# Mutating a nanobody against a DUF7768 domain-containing protein

Target, a DUF7768 domain-containing protein: MAMRRVIIESPYGKTVDGRQAGAIEIVRNVTYAQRAMAHSLSLGEAPYLSHLLYTQCLDDSDPVQRKQGIAAGRRWGDAAEVCAVYVDYGVTPGMKEGMKHHEQNRIGVAARSIGKNP

Starting nanobody, numbered sequentially along the chain: EVQLVESGGGLVQPGGSLRLSCAASGRTDSIFFMGWFRQAPGKGRELVASIFVSRGRTYYPDSVEGRFTISRDNAKRMVYLQMNSLRAEDTAVYYCAALLDDDDEDTDFYWGQGTQVTVSS

Predicted structure:
Amino acid sequence: MAMRRVIIESPYGKTVDGRQAGAIEIVRNVTYAQRAMAHSLSLGEAPYLSHLLYTQCLDDSDPVQRKQGIAAGRRWGDAAEVCAVYVDYGVTPGMKEGMKHHEQNRIGVAARSIGKNP
Amino acid sequence: EVQLVESGGGLVQPGGSLRLSCAASGRTDSIFFMGWFRQAPGKGRELVASIFVSRGRTYYPDSVEGRFTISRDNAKRMVYLQMNSLRAEDTAVYYCAALLDDDDEDTDFYWGQGTQVTVSS
């Protein structure tokens, strides 16, 4: 049984109202993203989450670098079979853009809730 | 803002079928994504079907794939869930949910109040 490739959408450097997230919010968002990855793995899926990767090597507060990371993540996401949106902390404008992008590329979109961080 | 009203729930025998309806009103032109969720007692909400408004692309988790079908009637502002081959584990409150394509204004799902589906002998 092949592991289904999943592109994960979750918040990172922007709040739901579009402002820059503070350090505490970023820690919360990274923790939640890790839990979303673990949840996807527990379903037998092969998840990918670009902001856990590219924010380690790019400055997300720089608009050019942020766009670069998003574009790279979406390029890999084009190979996904499902887009899973984790919604416990809201759905940011960037997450909505990701949902639409993947739907346009014939990728099914799931919404998931695993609860807020402990 | 959007209001969602579910209907069509009820009692049905295992193996039976049921069709749920969701009527949307308000800023329905801004909806880009809709889904049906269910919640059994003591469990979290689980997506069972979703649909993108633009192209009608659907998604189903493995637990209902092949048994449930989501569809939309844009002219009537209705979303449906056809549930076939129902099992006891499908017993839950079913919720219609919608996500709007606006700036920061509507950042969470709008939810209906739910309709009970009970599958028992």

Every structure and outcome here is a computed view of the interface, and none comes from an experiment.

## Aromatic contacts and their CDR3 neighbours

Step 1. What does the binder mutation E105W do in CDR3?

Prediction: The modelled interface is essentially unchanged, so the starting design remains the parent. Neither glutamate nor tryptophan keeps a steady contact with the target, which may explain the indifference.

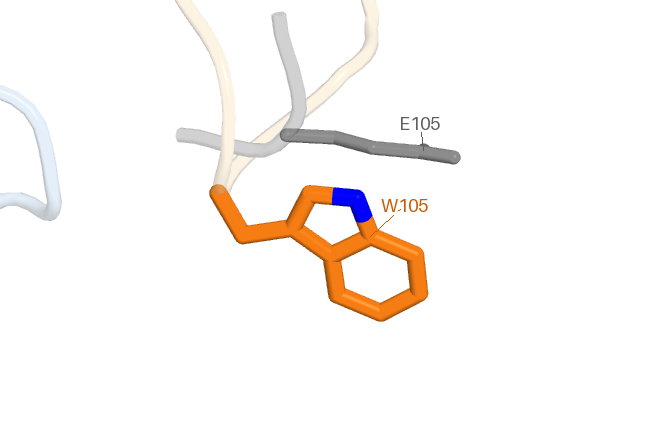
E105W, with the old side chain gray and the new one orange; target residues, blue in close-ups, are too distant to appear here. The close-ups each come from a single predicted structure, whose polar contacts are dashed; some don't hold up in repeat predictions, and the text doesn't count them.

Step 2. How does the binder fare with Y59M in CDR2 and F109Y in CDR3?

Prediction: The pair is predicted to destabilize the complex severely and is dropped. In the parent, Y59 lies against target strand residues V82, G108, V109 and A110, while F109 meets target V87 and A111. The variant cannot be placed reliably. Losing a broad ring or adding a hydroxyl could each disturb this nonpolar surface.

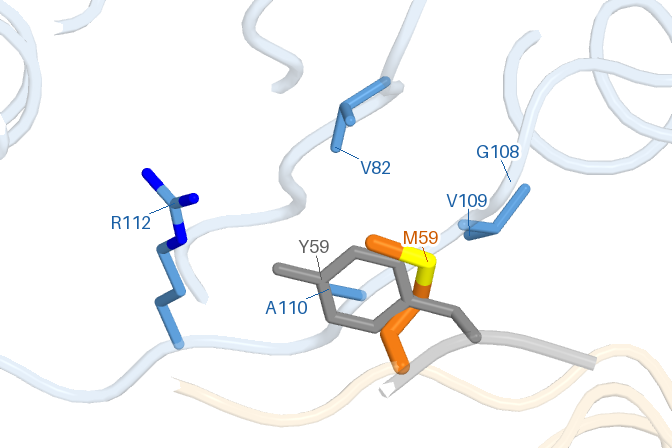
Y59M beside target V82, G108, V109, A110 and R112.

Step 3. What follows from F33N in CDR1 with T107V in CDR3?

Prediction: A much weaker binder is expected, and the parent stays. F33 covers target M99 and V109, and T107 touches target V16 while hydrogen bonding, backbone to backbone, with target V91. No dependable binding geometry remains. Valine could in principle keep the backbone bond, so the small, polar asparagine is the likelier culprit, though it is not tested alone.

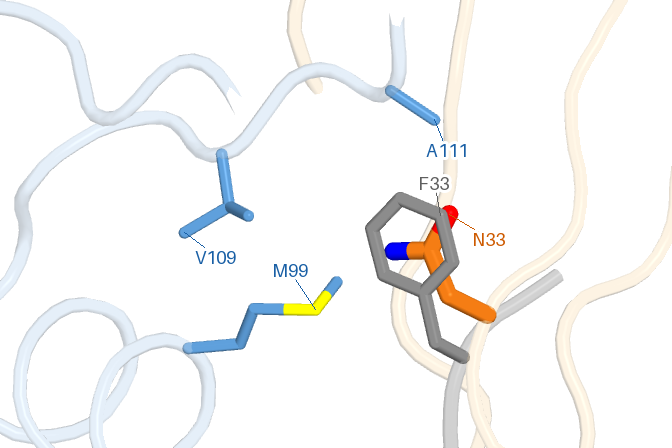
F33N with target M99, V109 and A111.

Step 4. What if F52R in CDR2 accompanies L99W in CDR3?

Prediction: The variant is far inferior by the score and is discarded. F52 rests on target M99, K100, E103 and V109, and binder L99 on target V91, K96 and M99. With both replaced, the binder's position becomes uncertain, perhaps because charge and extra bulk fit poorly around the target methionine.

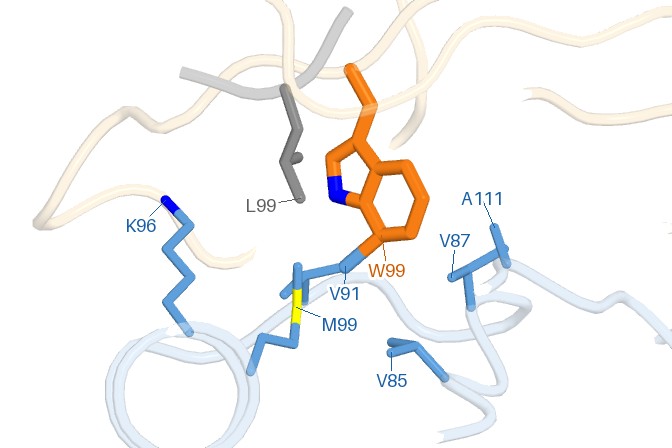
L99W among target V85, V87, V91, K96, M99 and A111.

Step 5. How do F32W in CDR1 and L100R in CDR3 compare with the parent?

Prediction: The modelled interface deteriorates, so neither is kept. W32 touches target K96, M99 and K100 just as phenylalanine does, and R100 retains the backbone hydrogen bond to target K96. Elsewhere, binder F33, R55 and L99 lose packing against target V109, E103 and K96, respectively. The larger side chains may unsettle their neighbours.

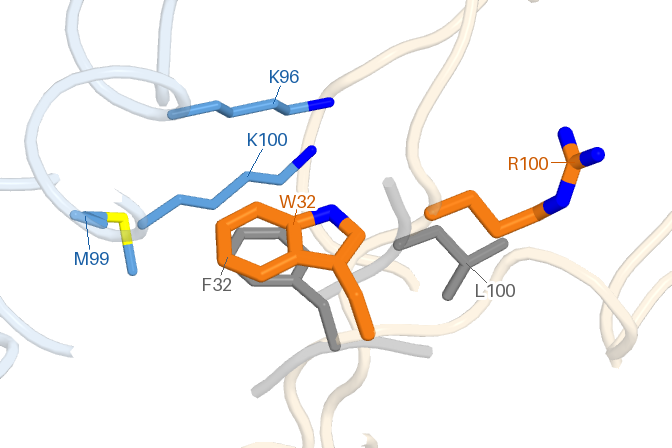
F32W and L100R near target K96, M99 and K100.

Step 6. What is the effect of F52W with F109K?

Prediction: These mutations are predicted to weaken binding greatly, and the parent stands. The variant has no trustworthy placement. Tryptophan may crowd the site F52 occupies by target M99 and V109, while lysine brings a charge to where F109 meets nonpolar target V87 and A111. Either could be responsible.

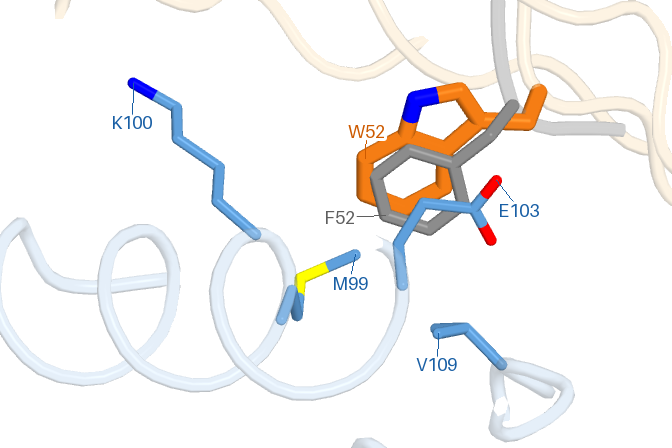
F52W with target M99, K100, E103 and V109.

## The target's helix, strand and adjoining loops

Step 7. What comes of R55S in CDR2 and D106Y in CDR3?

Prediction: The pair is predicted to stabilize the complex, and both mutations enter the parent. R55 gives up packing on target E103 and Q104 and a salt bridge to E103, while S55 hydrogen bonds to that glutamate. Position 106 trades a backbone hydrogen bond to target K96 for ring packing on target Y89 and G90, and binder T107 now bonds to K96. Covering this target loop may outweigh some packing lost elsewhere, but the credit cannot be divided.

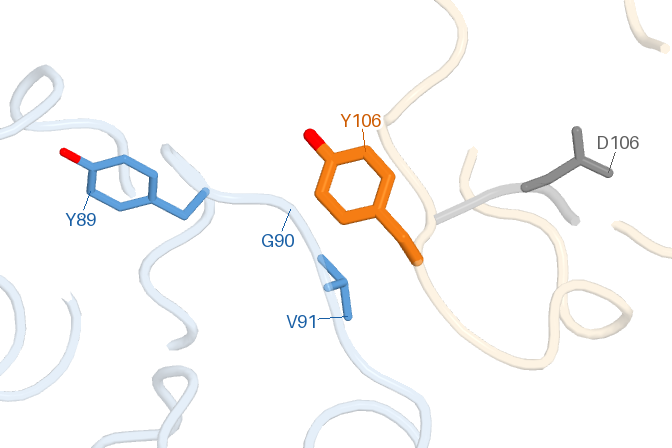
D106Y near target Y89, G90 and V91, with the old binder laid onto the new pose.

Step 8. How does this parent respond to F52L and L99Q?

Prediction: The modelled interface deteriorates sharply, and the pair is set aside. Binder F52 and L99 both touch target M99, and also reach target V109 and V91, respectively. The variant finds no convincing arrangement, possibly because shrinking one side chain and making the other polar removes too much hydrophobic cover.

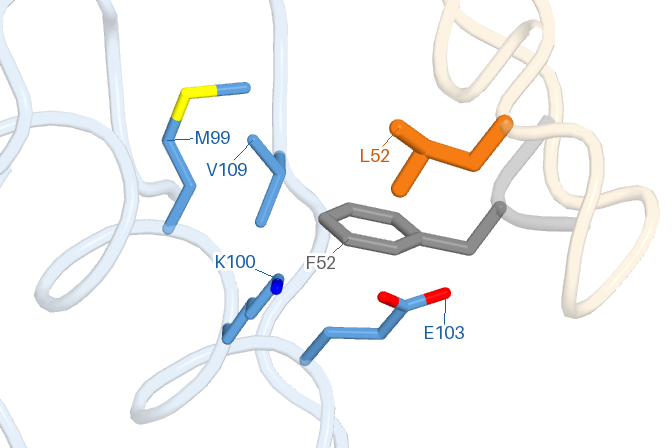
F52L beside target M99, K100, E103 and V109.

Step 9. What happens when F33Y is combined with E105W?

Prediction: This design is expected to be a stronger binder and becomes the parent. Y33 keeps the ring contacts with target M99 and V109, adds A111, and hydrogen bonds to the backbone of V109 and A111. In the outgoing parent, E105 touches target T15 and pairs with target R19 but lies near the like charge of target D17; W105 instead rests against D17. A hydroxyl satisfying the strand's backbone is an attractive explanation, although the neutral result for E105W in step 1 comes from a different parent.

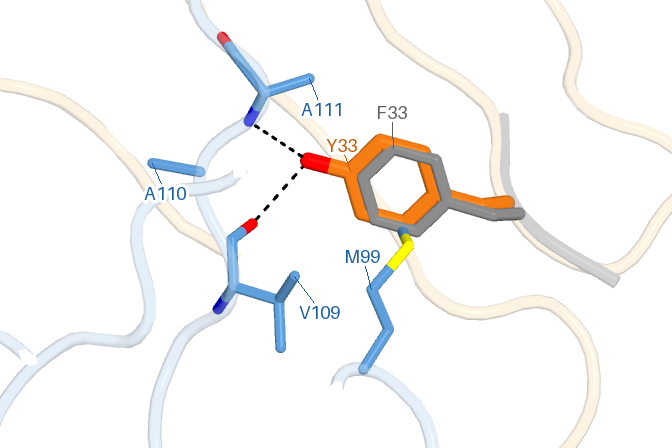
F33Y with target M99, V109, A110 and A111.

Step 10. Where do F52L and Y106F leave the design?

Prediction: It is inferior by the score, so the parent is retained. L52 still reaches target E103 and V109 but misses M99. Y106 lies against target V16 and G90 in the parent, whereas F106 only grazes V16. Binder S54 and S55 gain contacts with target E103 as R57 loses its salt bridge there. Reduced packing at either mutated site could explain the decline.

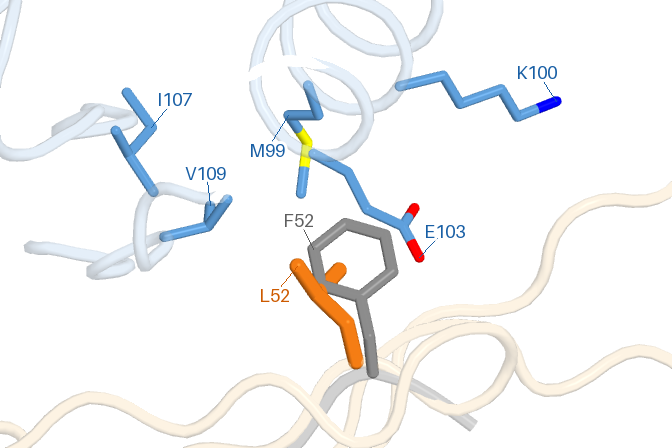
F52L among target M99, K100, E103, I107 and V109.

Step 11. What does F52N do alone?

Prediction: The mutation is predicted to weaken binding and is not adopted. Asparagine keeps contact with target E103 but loses M99 and V109, and binder W105 and Y106 also shed contacts. This suggests that position 52 needs a nonpolar surface large enough to span the target's helix and strand.

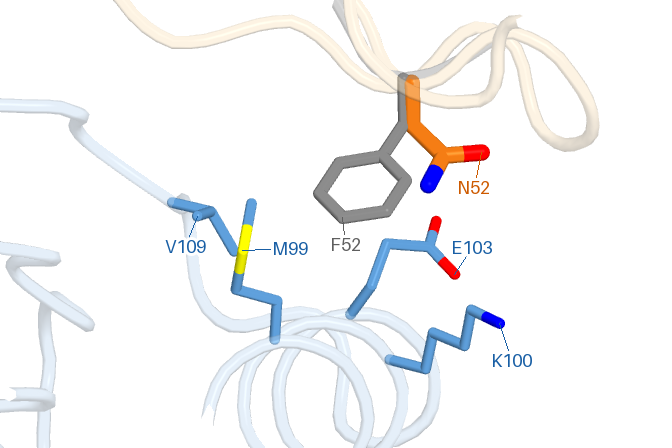
F52N with target M99, K100, E103 and V109.

Step 12. How do Y33K and Y106L affect the complex?

Prediction: Strong destabilization is predicted, and both are rejected. The binder can no longer be positioned with confidence. Lysine probably cannot reproduce Y33's combination of flat packing and backbone bonds at target V109 and A111, while leucine removes the ring that meets target V16 and G90.

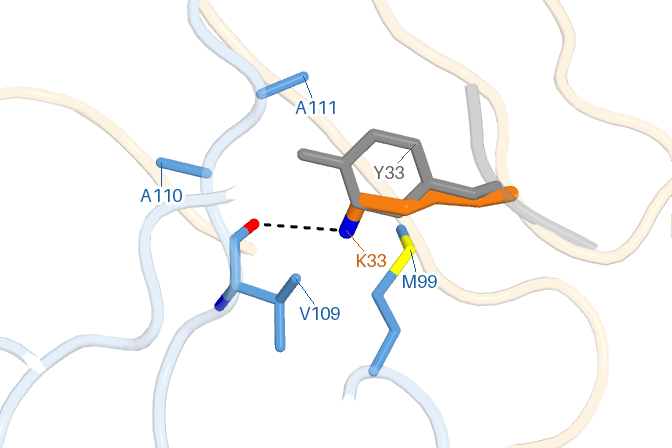
Y33K near target M99, V109, A110 and A111.

## Around target E103 and K100

Step 13. What results from R57D in CDR2 with D101A in CDR3?

Prediction: The design is expected to bind far more weakly and goes no further. In the parent, R57 forms a salt bridge with target E103 and leans on target R106 despite their like charges, while D101 pairs with target K100. The variant's geometry is unresolved. Removing both bridges and putting an acid near E103 plausibly outweighs any attraction to R106.

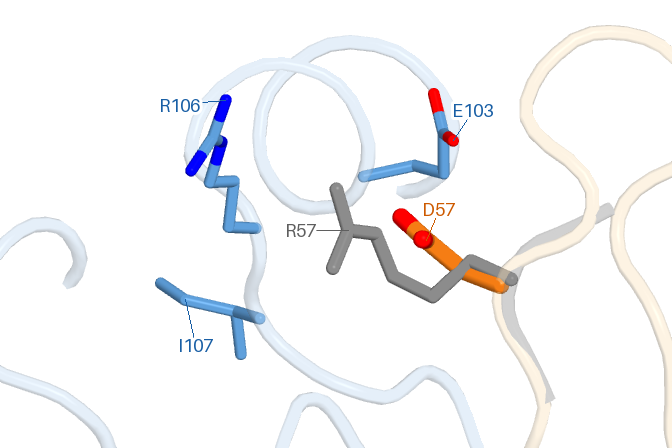
R57D near target E103, R106 and I107, with the variant laid onto the parent's pose.

Step 14. What about F52V together with R57Y?

Prediction: The modelled interface deteriorates, leaving the parent in place. V52 touches target E103 and V109 but, like leucine, falls short of M99. Y57 keeps the packing on target R106 without the salt bridge to E103. A new hydrogen bond from binder S54 to E103 apparently does not compensate.

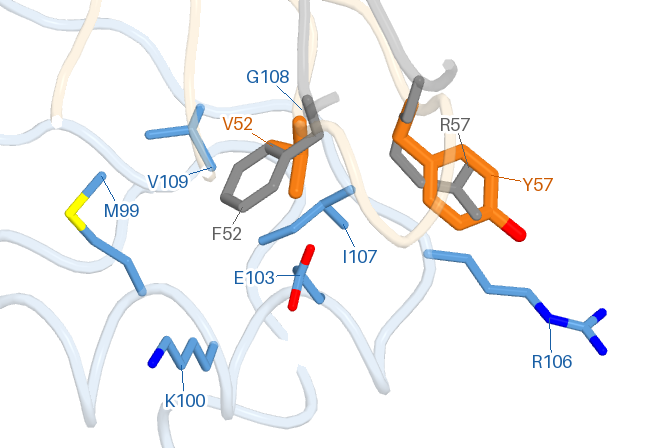
R57Y and F52V with target residues including M99, E103, R106 and V109.

Step 15. How does F52R fare by itself?

Prediction: It is far inferior by the score, and F52 stays. Arginine forms a salt bridge with target E103 but abandons M99 and V109, while binder R57 loses its own bridge to E103. The new ion pair thus seems merely to replace an existing one, at the price of hydrophobic packing.

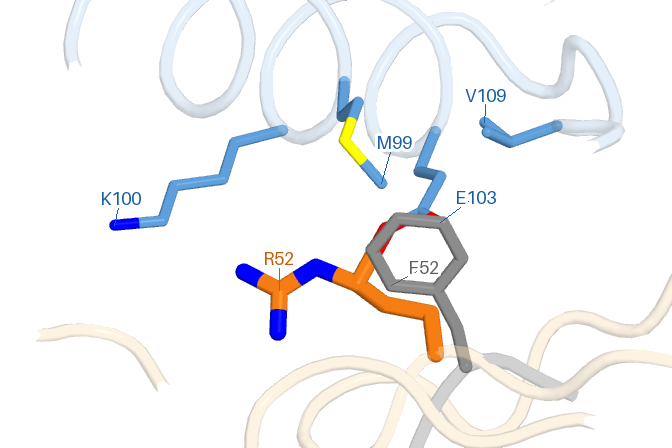
F52R beside target M99, K100, E103 and V109.

Step 16. What if F52N is paired with D101N?

Prediction: A weaker binder than the parent is expected, so neither carries forward. N52 again touches only target E103, and N101 turns the salt bridge with target K100 into a hydrogen bond. Binder Y106 gains contacts with target E25 and T92, without rescuing the design. Because F52N is unfavorable alone, the effect of D101N remains unclear.

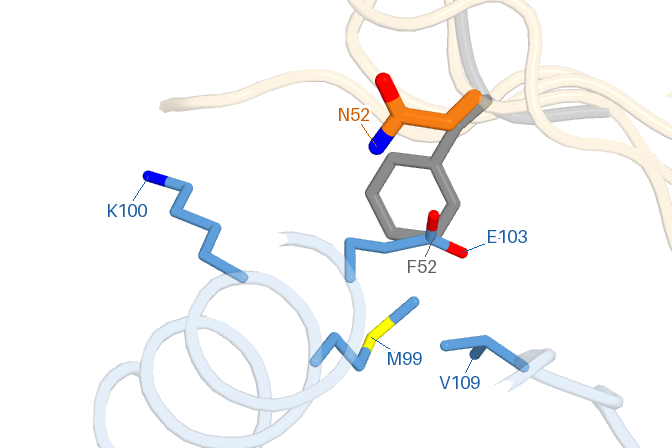
F52N near target M99, K100, E103 and V109.

## Around target V87, V91 and K96

Step 17. What does F109L do in CDR3?

Prediction: It is predicted to strengthen binding and joins the parent. Leucine keeps contact with target V87 and gives up A111. Binder D102 gains a salt bridge to target K96 and takes over the backbone hydrogen bond from L100, while W105 and Y106 lose some packing. The local contacts do not explain the gain; a smaller hydrophobic residue may let CDR3 settle differently.

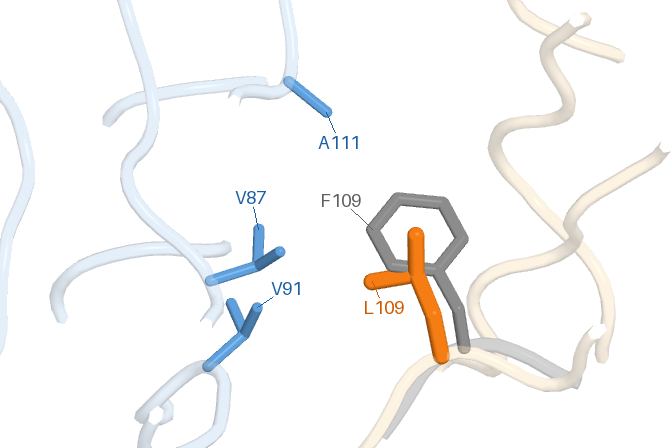
F109L with target V87, V91 and A111.

Step 18. How does F32E in CDR1 change the picture?

Prediction: The mutation is predicted to destabilize the complex and is left out. Glutamate makes a salt bridge with target K100 but forfeits the ring's packing on K96, M99 and K100. Lysines have long hydrocarbon stems, and covering these and the methionine appears more valuable here than pairing with one charged tip.

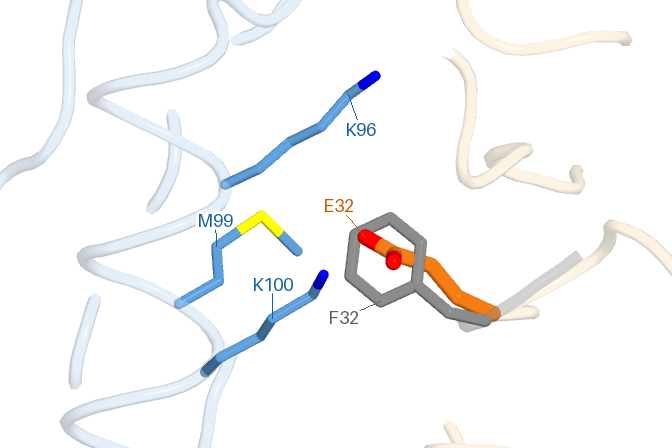
F32E beside target K96, M99 and K100.

Step 19. What is the outcome of Y59G with T107I?

Prediction: The modelled interface deteriorates greatly, and the parent is kept. Glycine loses all of Y59's packing on the target strands, and binder S50 loses its hydrogen bond to the backbone of target V109. I107 retains the backbone bond to target V91 and packs there, but gives up threonine's contacts with target K96, which also loses its bridge to binder D102. Both mutations may contribute.

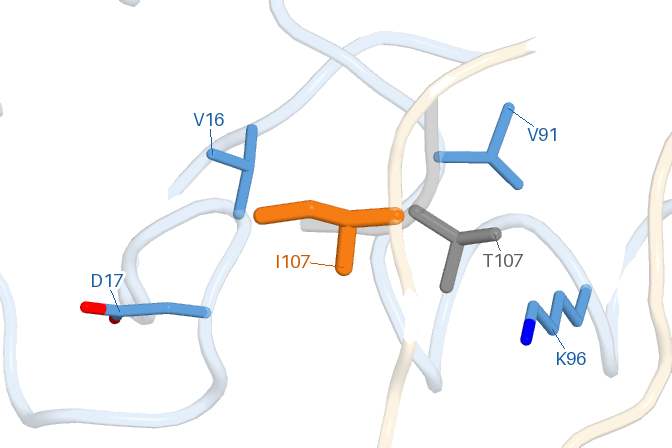
T107I among target V16, D17, V91 and K96.

## The whole interface

The best design carries F33Y, R55S, E105W, D106Y and F109L. It is far superior to the start by the score, and its interface is predicted with confidence.

Final sequence: EVQLVESGGGLVQPGGSLRLSCAASGRTDSIFYMGWFRQAPGKGRELVASIFVSSGRTYYPDSVEGRFTISRDNAKRMVYLQMNSLRAEDTAVYYCAALLDDDDWYTDLYWGQGTQVTVSS

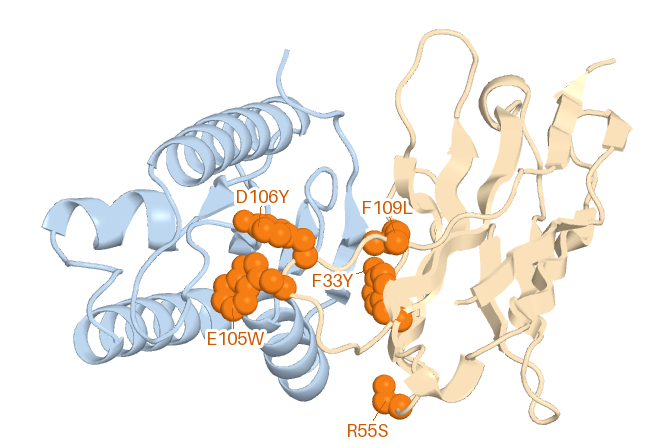
The final complex, with the target pale blue, the binder pale orange and side chains that differ from the start as orange spheres.

The predictions favor an aromatic and hydrophobic core in the binder. F32, Y33, F52 and L99 gather around target M99, Y59 covers the strands at target V82 and G108 to A110, and Y33 also bonds to the strand backbone. At binder position 109, leucine is preferred to phenylalanine.

Around that core, the favored design places S55 and R57 at target E103, D101 at target K100, and D102 and T107 at target K96. Its W105 rests on target K14, T92 and P93, and its Y106 packs around target G90 and hydrogen bonds to E25 and N29, although these rings' contacts vary between models.

The predictions argue most directly against polar or charged replacements for binder F52 and an acid in place of F32, even when a salt bridge results. Paired mutations also caution against removing the rings at binder positions 33 and 59, or giving up the charges of R57 and D101 together.